Interviewer: How does a binder grip a helix whose face is mostly small alanines, set among charged and polar side chains? That is the problem posed by this site on a putative PadR family transcriptional regulator from Actinomycetes.

The target is: MADQTWPGDWLRGPLVLAVMRILLDGPTYGYAIGTRLEEAGLGSIKGGTLYPLLSRLDASGLVVTQWEQGEGGPGRKYFELTPEGRADFAARSAQWCEFARLTTTFIGEAGS

The starting nanobody is: EVQLVESGGGLVQAGGSLRLSCVASGITIRGRVLAWYRQPPGNERDWVATIFLEYIYYADSVKGRFTVSRDNAKNTLYLQMNSLEPEDTATYYCWDYDLKIWGQGTLVTVSS

Predicted structure:
């Protein structure tokens, strides 16, 4: 069910963590991040959402943006998680995972 | 007053092992986002690992060699360091994410 579409307001919180999770595997460019998000089942994330998010992470010192000179074409940006970004991801993702567990349990009690 | 006190540092040969302790007072460590950092001589503090409940994250440089655990009854966080390398030489610090407090640090020296 990799084609799942989620309400936008559900993604607001965890999307930044998902992007950072992808960057844990190494530097990459925005198209590849988008592909990895879709493969994870988070839907097709548009560039109008993804690139401002990456820009905010850069401004916060959690990501660095670098230019790669394109052979025969324009350069392109790729993104890399900073050491501060790795530490921030560890803390925030741990908290998010527990929040999601508690929320799922509580909401699911209505079905019993 | 909340305090974090590290201990267990010392001199060890490359390939050896050490276990560091971080004893907390003034707070209960269960349910806290706690981290280990290290500061190599003449360098910035580097993130090592984070633990929150059952969620544990490690820096790539220590993954597979270091293990974080805790003993809630002793209000103590542990860092088991195996297969130590000279590059692991640093002062090791315990950190509470929400309170933004550090311990005093414990020096680990790994000789070749």
């Amino acid at each position: 069910m990799a084609d799942q579409t989620w309400p936008g307001d559900w993604l607001r919180g965890p999307l930044v963590l998902a992007v950072m999770r992808i960057l844990l595997d190494g530097p990459t460019y925005g198209y590849a991040i988008g592909t990895r998000l879709e493969e994870a089942g988070l839907g097709s994330i548009k560039g109008g959402t993804l690139y401002p998010l990456l820009s905010r992470l850069d401004a916060s010192g959690l990501v660095v943006t670098q230019w790669e000179q394109g052979e025969g074409g324009p350069g392109r940006k790729y993104f890399e998680l900073t050491p501060e970004g790795r530490a921030d991801f560890a803390a925030r993702s741990a908290q998010w995972c527990e929040f999601a567990r508690l929320t799922t349990t509580f909401i699911g009690e209505a079905g019993s | 007053e909340v305090q974090l006190v590290e201990s267990g540092g010392g001199l060890v040969q490359a390939g050896g092992s050490l276990r560091l302790s971080c004893v907390a007072s003034g707070i209960t460590i269960r349910g806290r986002v706690l981290a280990w950092y290290r500061q190599p001589p003449g360098n910035e503090r580097d993130w090592v690992a984070t633990i929150f409940l059952e969620y544990i994250y490690y820096a790539d440089s220590v993954k597979g060699r270091f293990t974080v655990s805790r003993d809630n009854a002793k209000n103590t966080l542990y860092l088991q360091m195996n297969s130590l390398e000279p590059e692991d030489t640093a002062t090791y610090y315990c950190w509470d994410y929400d309170l933004k407090i550090w311990g005093q640090g414990t020096l680990v020296t790994v000789s070749s």

Designer: Alanine offers little surface to bury, and polar groups give up water only at a cost. All structures and outcomes here are computed, so experiments might disagree. Numbering is sequential along each chain and follows no antibody scheme.

Interviewer: Is the T50H/Y97F variant an improvement on the start?

Designer: No, a predicted regression. Binder T50 in CDR2 rests on target A90, and Y97 in CDR3 on target A91. The variant has no reliable placement, and either replacement could be responsible.

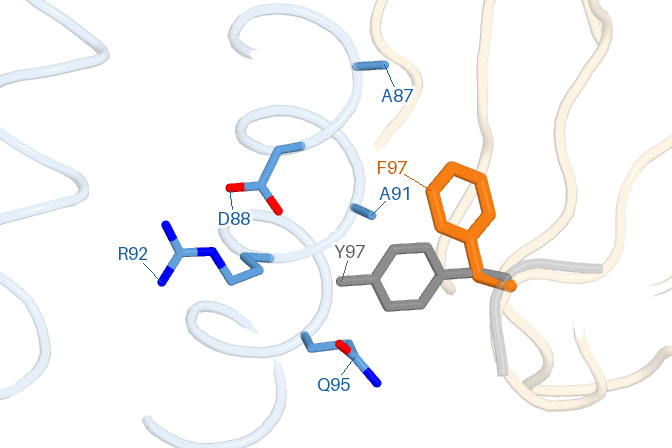
Y97F is overlaid on the earlier pose near target A91, with the old side chain gray, the new one orange and target residues blue. Throughout, dashed lines are the polar contacts of just the one model drawn; the text counts only contacts that most of the models share.

Interviewer: Which direction does binding move with Y57L?

Designer: Downward, in the prediction. This CDR2 tyrosine lies against target F89, A90 and A94 and hydrogen-bonds to S93. Leucine cannot make that bond, which may matter in this pose, though its own contacts are uncertain.

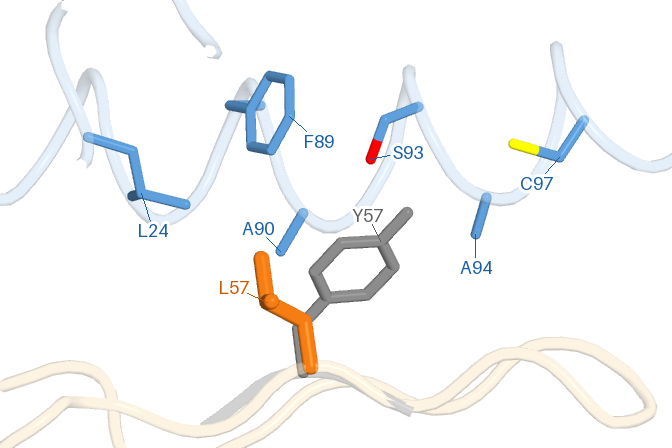
Y57L is shown with target F89, A90, S93 and A94.

Interviewer: Is the binder worse after Y97R/D98N?

Designer: No, it is predicted to bind far better, and this becomes the working design. Binder position 97 trades its contact with target A91 for a salt bridge to D88 and packing against R92, despite the like charge. Binder N98 only grazes target Q95, as the aspartate did. Removing a negative charge while adding a positive one plausibly suits this acidic stretch.

The pose also shifts. The binder's G31 backbone gains a hydrogen bond to target Q95, and framework Y37 packs against and hydrogen-bonds to target E84. Binder W47 leaves target R86 and A90, and binder T50 also leaves A90.

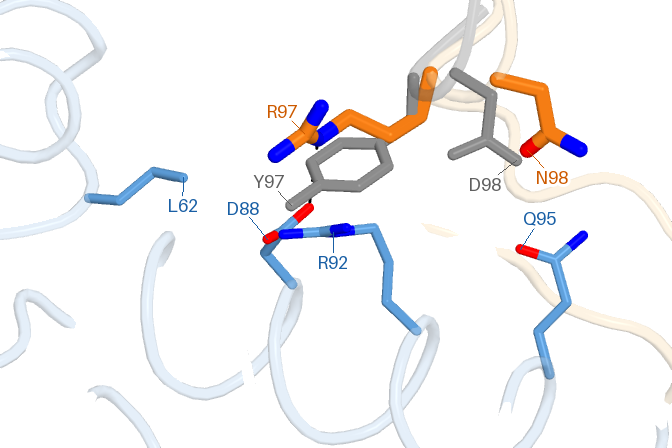
Y97R/D98N is shown near target D88, R92 and Q95, with the old binder laid onto the new pose.

Interviewer: Should I56T/R97K go into affinity maturation?

Designer: No; it seems to undermine predicted binding severely, leaving no dependable pose. Binder I56 in CDR2 has no steady target contact, so suspicion falls on R97K. Lysine keeps the charge but may not match arginine's broad, flat group against target D88 and R92.

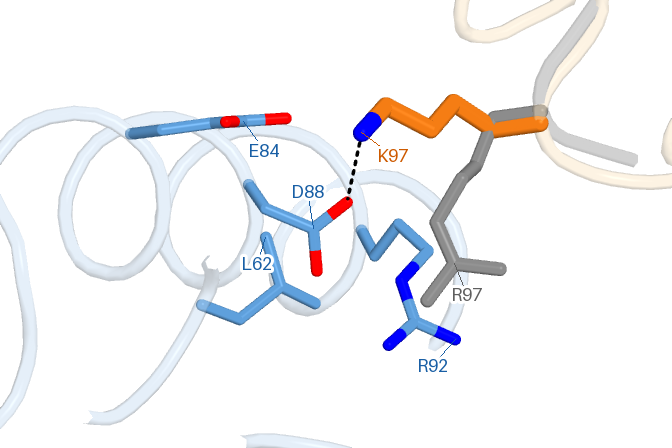
R97K is shown with target E84, D88 and R92.

Interviewer: Does V33A/R97V improve binding?

Designer: No, a large computed regression, with no settled pose. Binder V33 in CDR1 sits against target A91 and R92. Alanine offers less packing there, and valine at binder position 97 cannot form a salt bridge. Both losses may contribute.

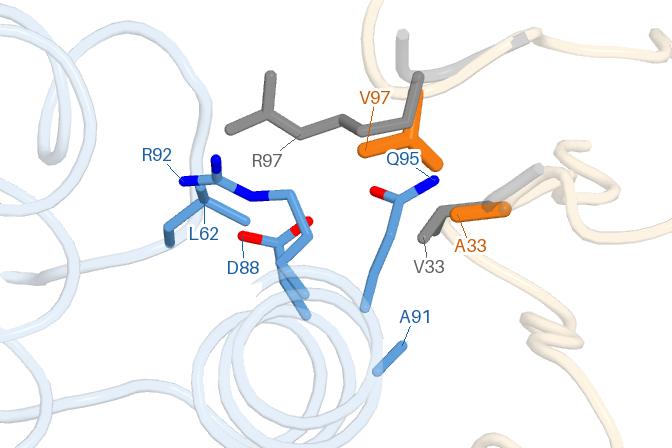
V33A/R97V is overlaid on the earlier pose beside target D88, A91 and R92.

Interviewer: Where does binding go with R97N/N98Y?

Designer: Sharply downward, as modelled. Asparagine lacks the charge that pairs with target D88, while tyrosine adds bulk where binder N98 only brushes target Q95. Their new contacts cannot be assigned reliably.

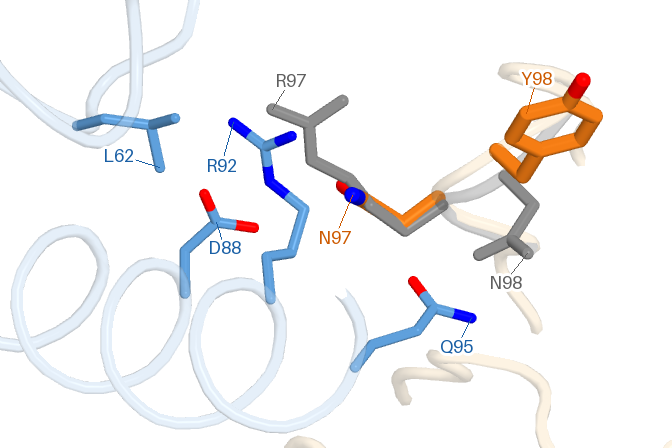
R97N/N98Y is overlaid on the earlier pose beside target D88, R92 and Q95.

Interviewer: Is the current working design worse after Y57L?

Designer: Yes, its predicted binding is far worse. Binder Y57 now rests on target A87 and A90. Branched leucine may fit there less well than a flat ring, but there is no trustworthy pose to confirm that.

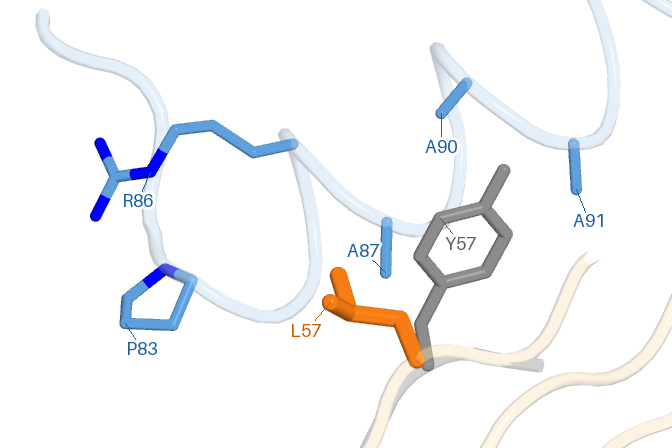
Y57L is overlaid on the earlier pose beside target A87 and A90.

Interviewer: Does V33Y/N98H belong in affinity maturation?

Designer: No; computed binding falls steeply and the placement becomes uncertain. Tyrosine may crowd the space binder V33 fills against target A91 and R92, although histidine near target Q95 could also be at fault.

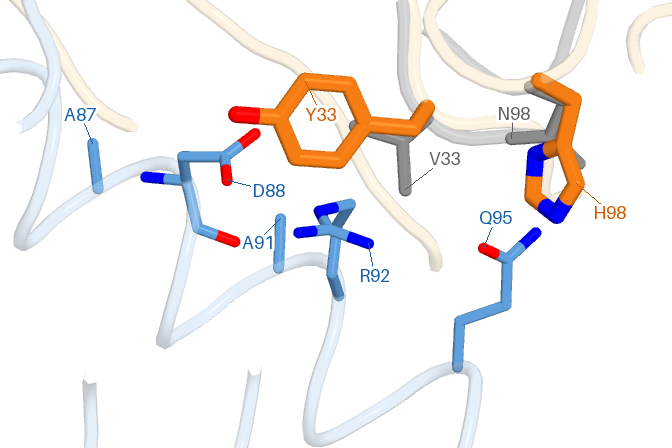
V33Y/N98H is overlaid on the earlier pose beside target A91, R92 and Q95.

Interviewer: Does R32N/Y57G represent an improvement?

Designer: Yes, a predicted improvement, and both replacements join the working design. Binder position 32 in CDR1 skims target Q95 before and after. Glycine gives up the ring's packing on target A87 and A90, retaining only a faint touch on A87, while binder Y55 gains contact with target A94. Perhaps glycine lets CDR2 settle in a way leucine cannot, but neither replacement can be credited alone.

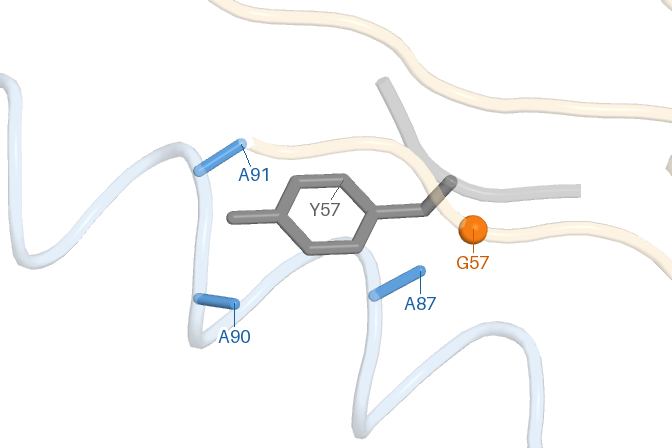
Y57G is shown with target A87, A90 and A91.

Interviewer: Which way does F52Y move binding?

Designer: Upward, by prediction, so it is carried forward. Both rings at this CDR2 position lie against target A91, A94 and Q95. The contacts do not explain why the added hydroxyl helps.

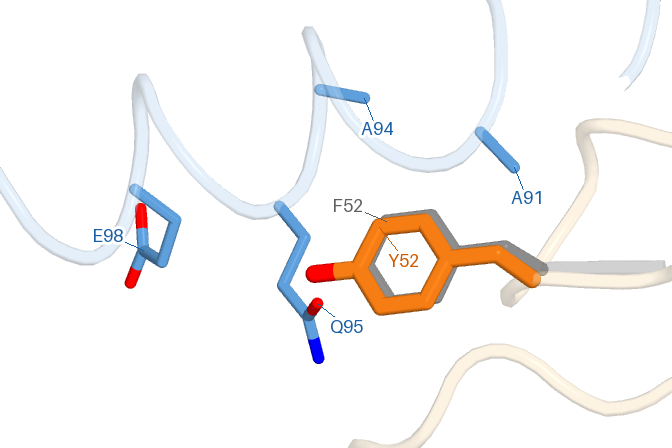
F52Y is shown with target A91, A94, Q95 and E98.

Interviewer: Is the R97P variant worse than the working design?

Designer: Yes, it is expected to bind far worse, and it finds no convincing pose. Proline cannot pair with target D88, and its constrained backbone may also distort CDR3.

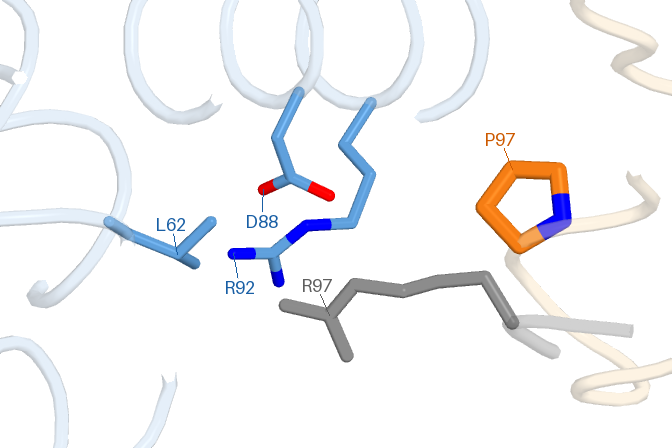
R97P is shown with target L62, D88 and R92.

Interviewer: Should G31R/Y52E be taken into maturation?

Designer: No; it seems to damage modelled binding badly, leaving the pose unresolved. Glutamate puts a charge where binder Y52 covers target A91 and A94. Arginine in CDR1 might also disturb the G31 backbone's hydrogen bond to target Q95.

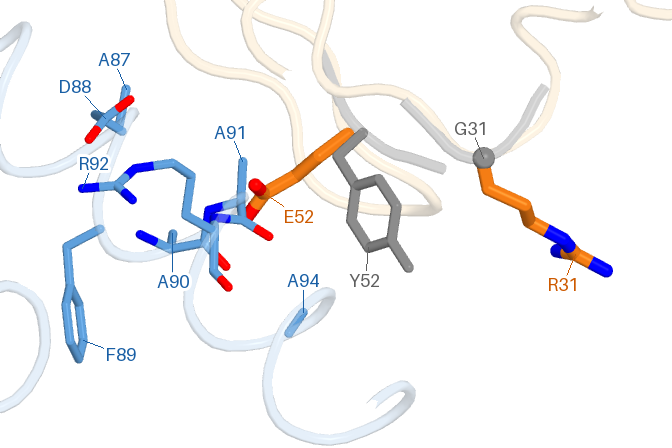
G31R/Y52E is overlaid on the earlier pose beside target A90, A91 and A94.

Interviewer: Is Y52V/N98S an improvement?

Designer: No, a large predicted regression, without a reliable pose. In the working design, binder N98 now hydrogen-bonds to target Q95. Serine may be too short to do so, and valine too small to replace the ring across target A91, A94 and Q95.

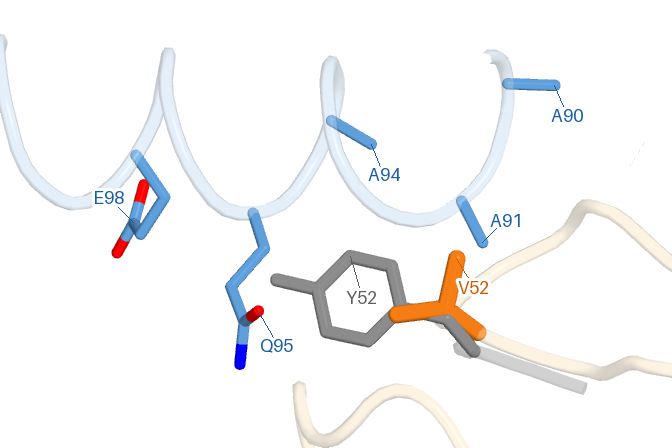
Y52V is shown with target A91, A94 and Q95.

Interviewer: Which direction does binding take with R97Y?

Designer: Steeply downward, in the prediction. The restored tyrosine returns to target A91, giving up the D88 salt bridge and R92 packing. As the pose shifts, binder G31 and Y37 lose their hydrogen bonds, binder V33 swaps target R92 for Q95, and binder W47 and T50 regain target A90. This single reversion suggests that arginine holds the wider arrangement in place.

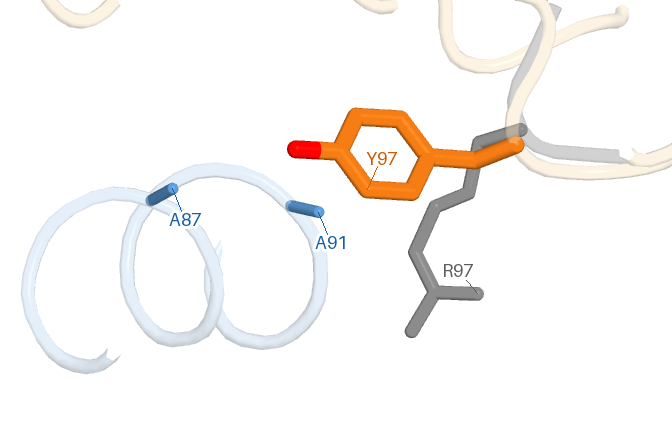
R97Y is shown near target A87 and A91, with the old binder laid onto the new pose.

Interviewer: Is the binder worse after N32T?

Designer: No, predicted binding is about the same, and the working design keeps N32. Either side chain hardly reaches target Q95. Binder V33 loses its contact with target R92, at no evident cost.

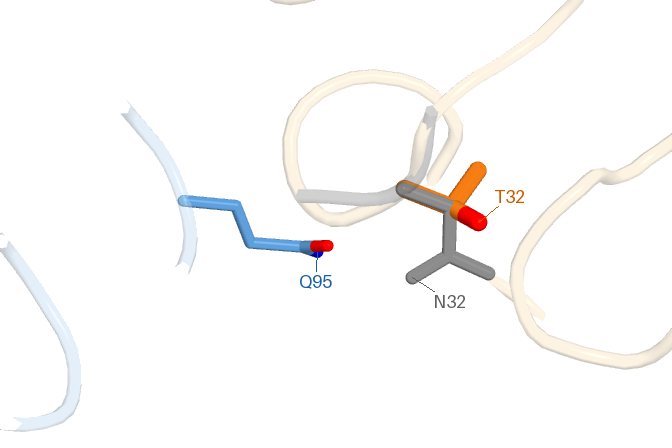
N32T is shown with target Q95.

Interviewer: Should maturation include G31M/Y55L?

Designer: No; it seems to weaken computed binding greatly, and no clear pose emerges. Binder Y55 in CDR2 covers target A90 and A94, which leucine may do less well. Methionine could also alter the backbone that binder G31 presents to target Q95.

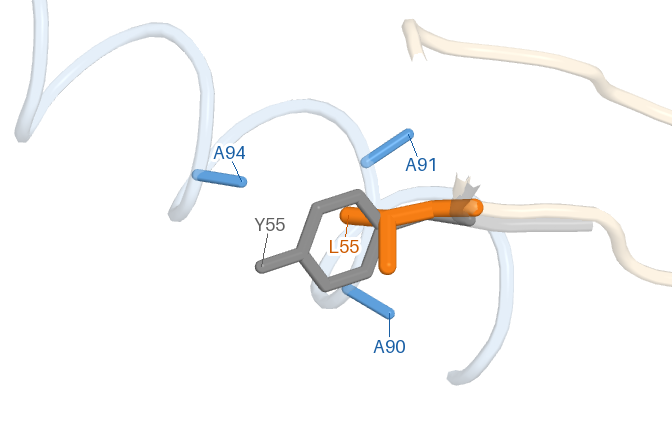
Y55L is overlaid on the earlier pose beside target A90, A91 and A94.

Interviewer: Does Y55F/R97H improve on the working design?

Designer: No, a large modelled regression, with uncertain placement. Phenylalanine keeps a ring for target A90 and A94, whereas histidine is shorter than arginine and mostly neutral. Losing the bridge to target D88 is the likelier cause, though the missing hydroxyl could matter too.

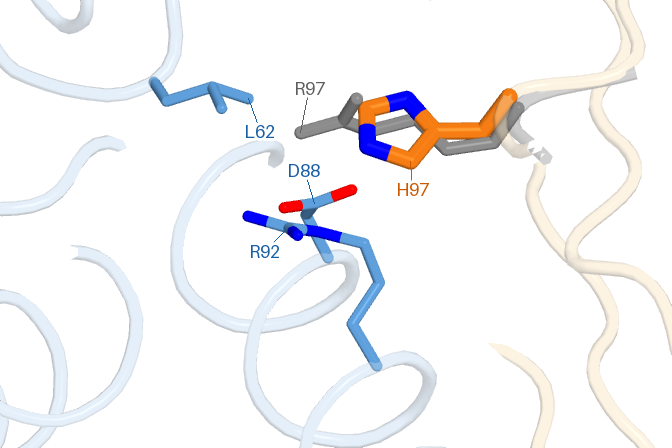
R97H is overlaid on the earlier pose beside target L62, D88 and R92.

Interviewer: Where does N98D send binding?

Designer: Far downward, as predicted. The hydrogen bond to target Q95 fades to a glancing contact, and the pose shifts much as with R97Y, costing binder G31 and Y37 their hydrogen bonds. Binder R97 is therefore not enough by itself. Aspartate's side chain cannot donate a hydrogen bond as asparagine's can, and its charge may be unwelcome here.

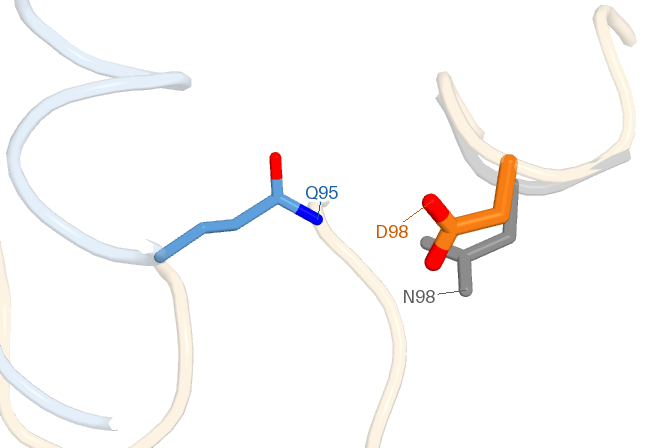
N98D is shown near target Q95, with the old binder laid onto the new pose.

Interviewer: Is the binder worse after Y52M/R97T?

Designer: Yes, it is expected to bind far worse, with no dependable pose. Methionine lacks the ring that covers target A91, A94 and Q95, and threonine has no charge for target D88. Their effects cannot be separated.

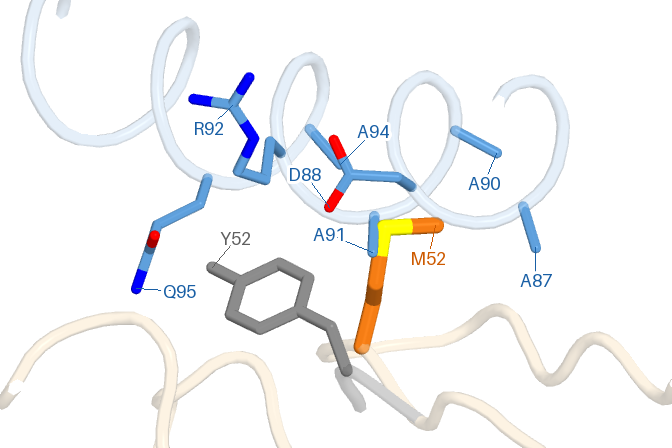
Y52M is overlaid on the earlier pose beside target A91, A94 and Q95.

Interviewer: Which design comes out best overall?

Designer: The one carrying R32N/F52Y/Y57G/Y97R/D98N. It is predicted to bind far better than the start, with a confidently modelled interface.

Its sequence is: EVQLVESGGGLVQAGGSLRLSCVASGITIRGNVLAWYRQPPGNERDWVATIYLEYIGYADSVKGRFTVSRDNAKNTLYLQMNSLEPEDTATYYCWDRNLKIWGQGTLVTVSS

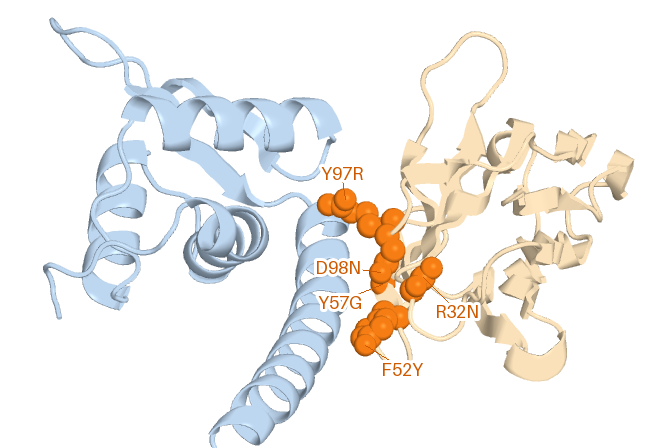
The whole final complex is shown with the target pale blue, the binder pale orange and side chains that differ from the start as orange spheres.

Interviewer: What does this target want from a binder?

Designer: The predictions most clearly favor arginine at binder position 97, bridging to target D88, and neutral asparagine at 98, hydrogen-bonding to target Q95. Reverting either is very costly.

Over the target's alanines they favor tyrosine at binder position 52, ahead of phenylalanine. Aromatic Y55, compact V33 and backbone-bonding G31 also look worth keeping, although each is replaced only alongside another residue. Framework Y37 hydrogen-bonds to target E84, and framework W47 covers target P83, E84 and A87, but no variant tests either.

Binder position 32 accepts asparagine or threonine, and 57 can lose its ring to glycine, at least alongside R32N. The predictions argue against leucine at 57, aspartate at 98, and combinations that strip away the ring at 52 or the arginine at 97.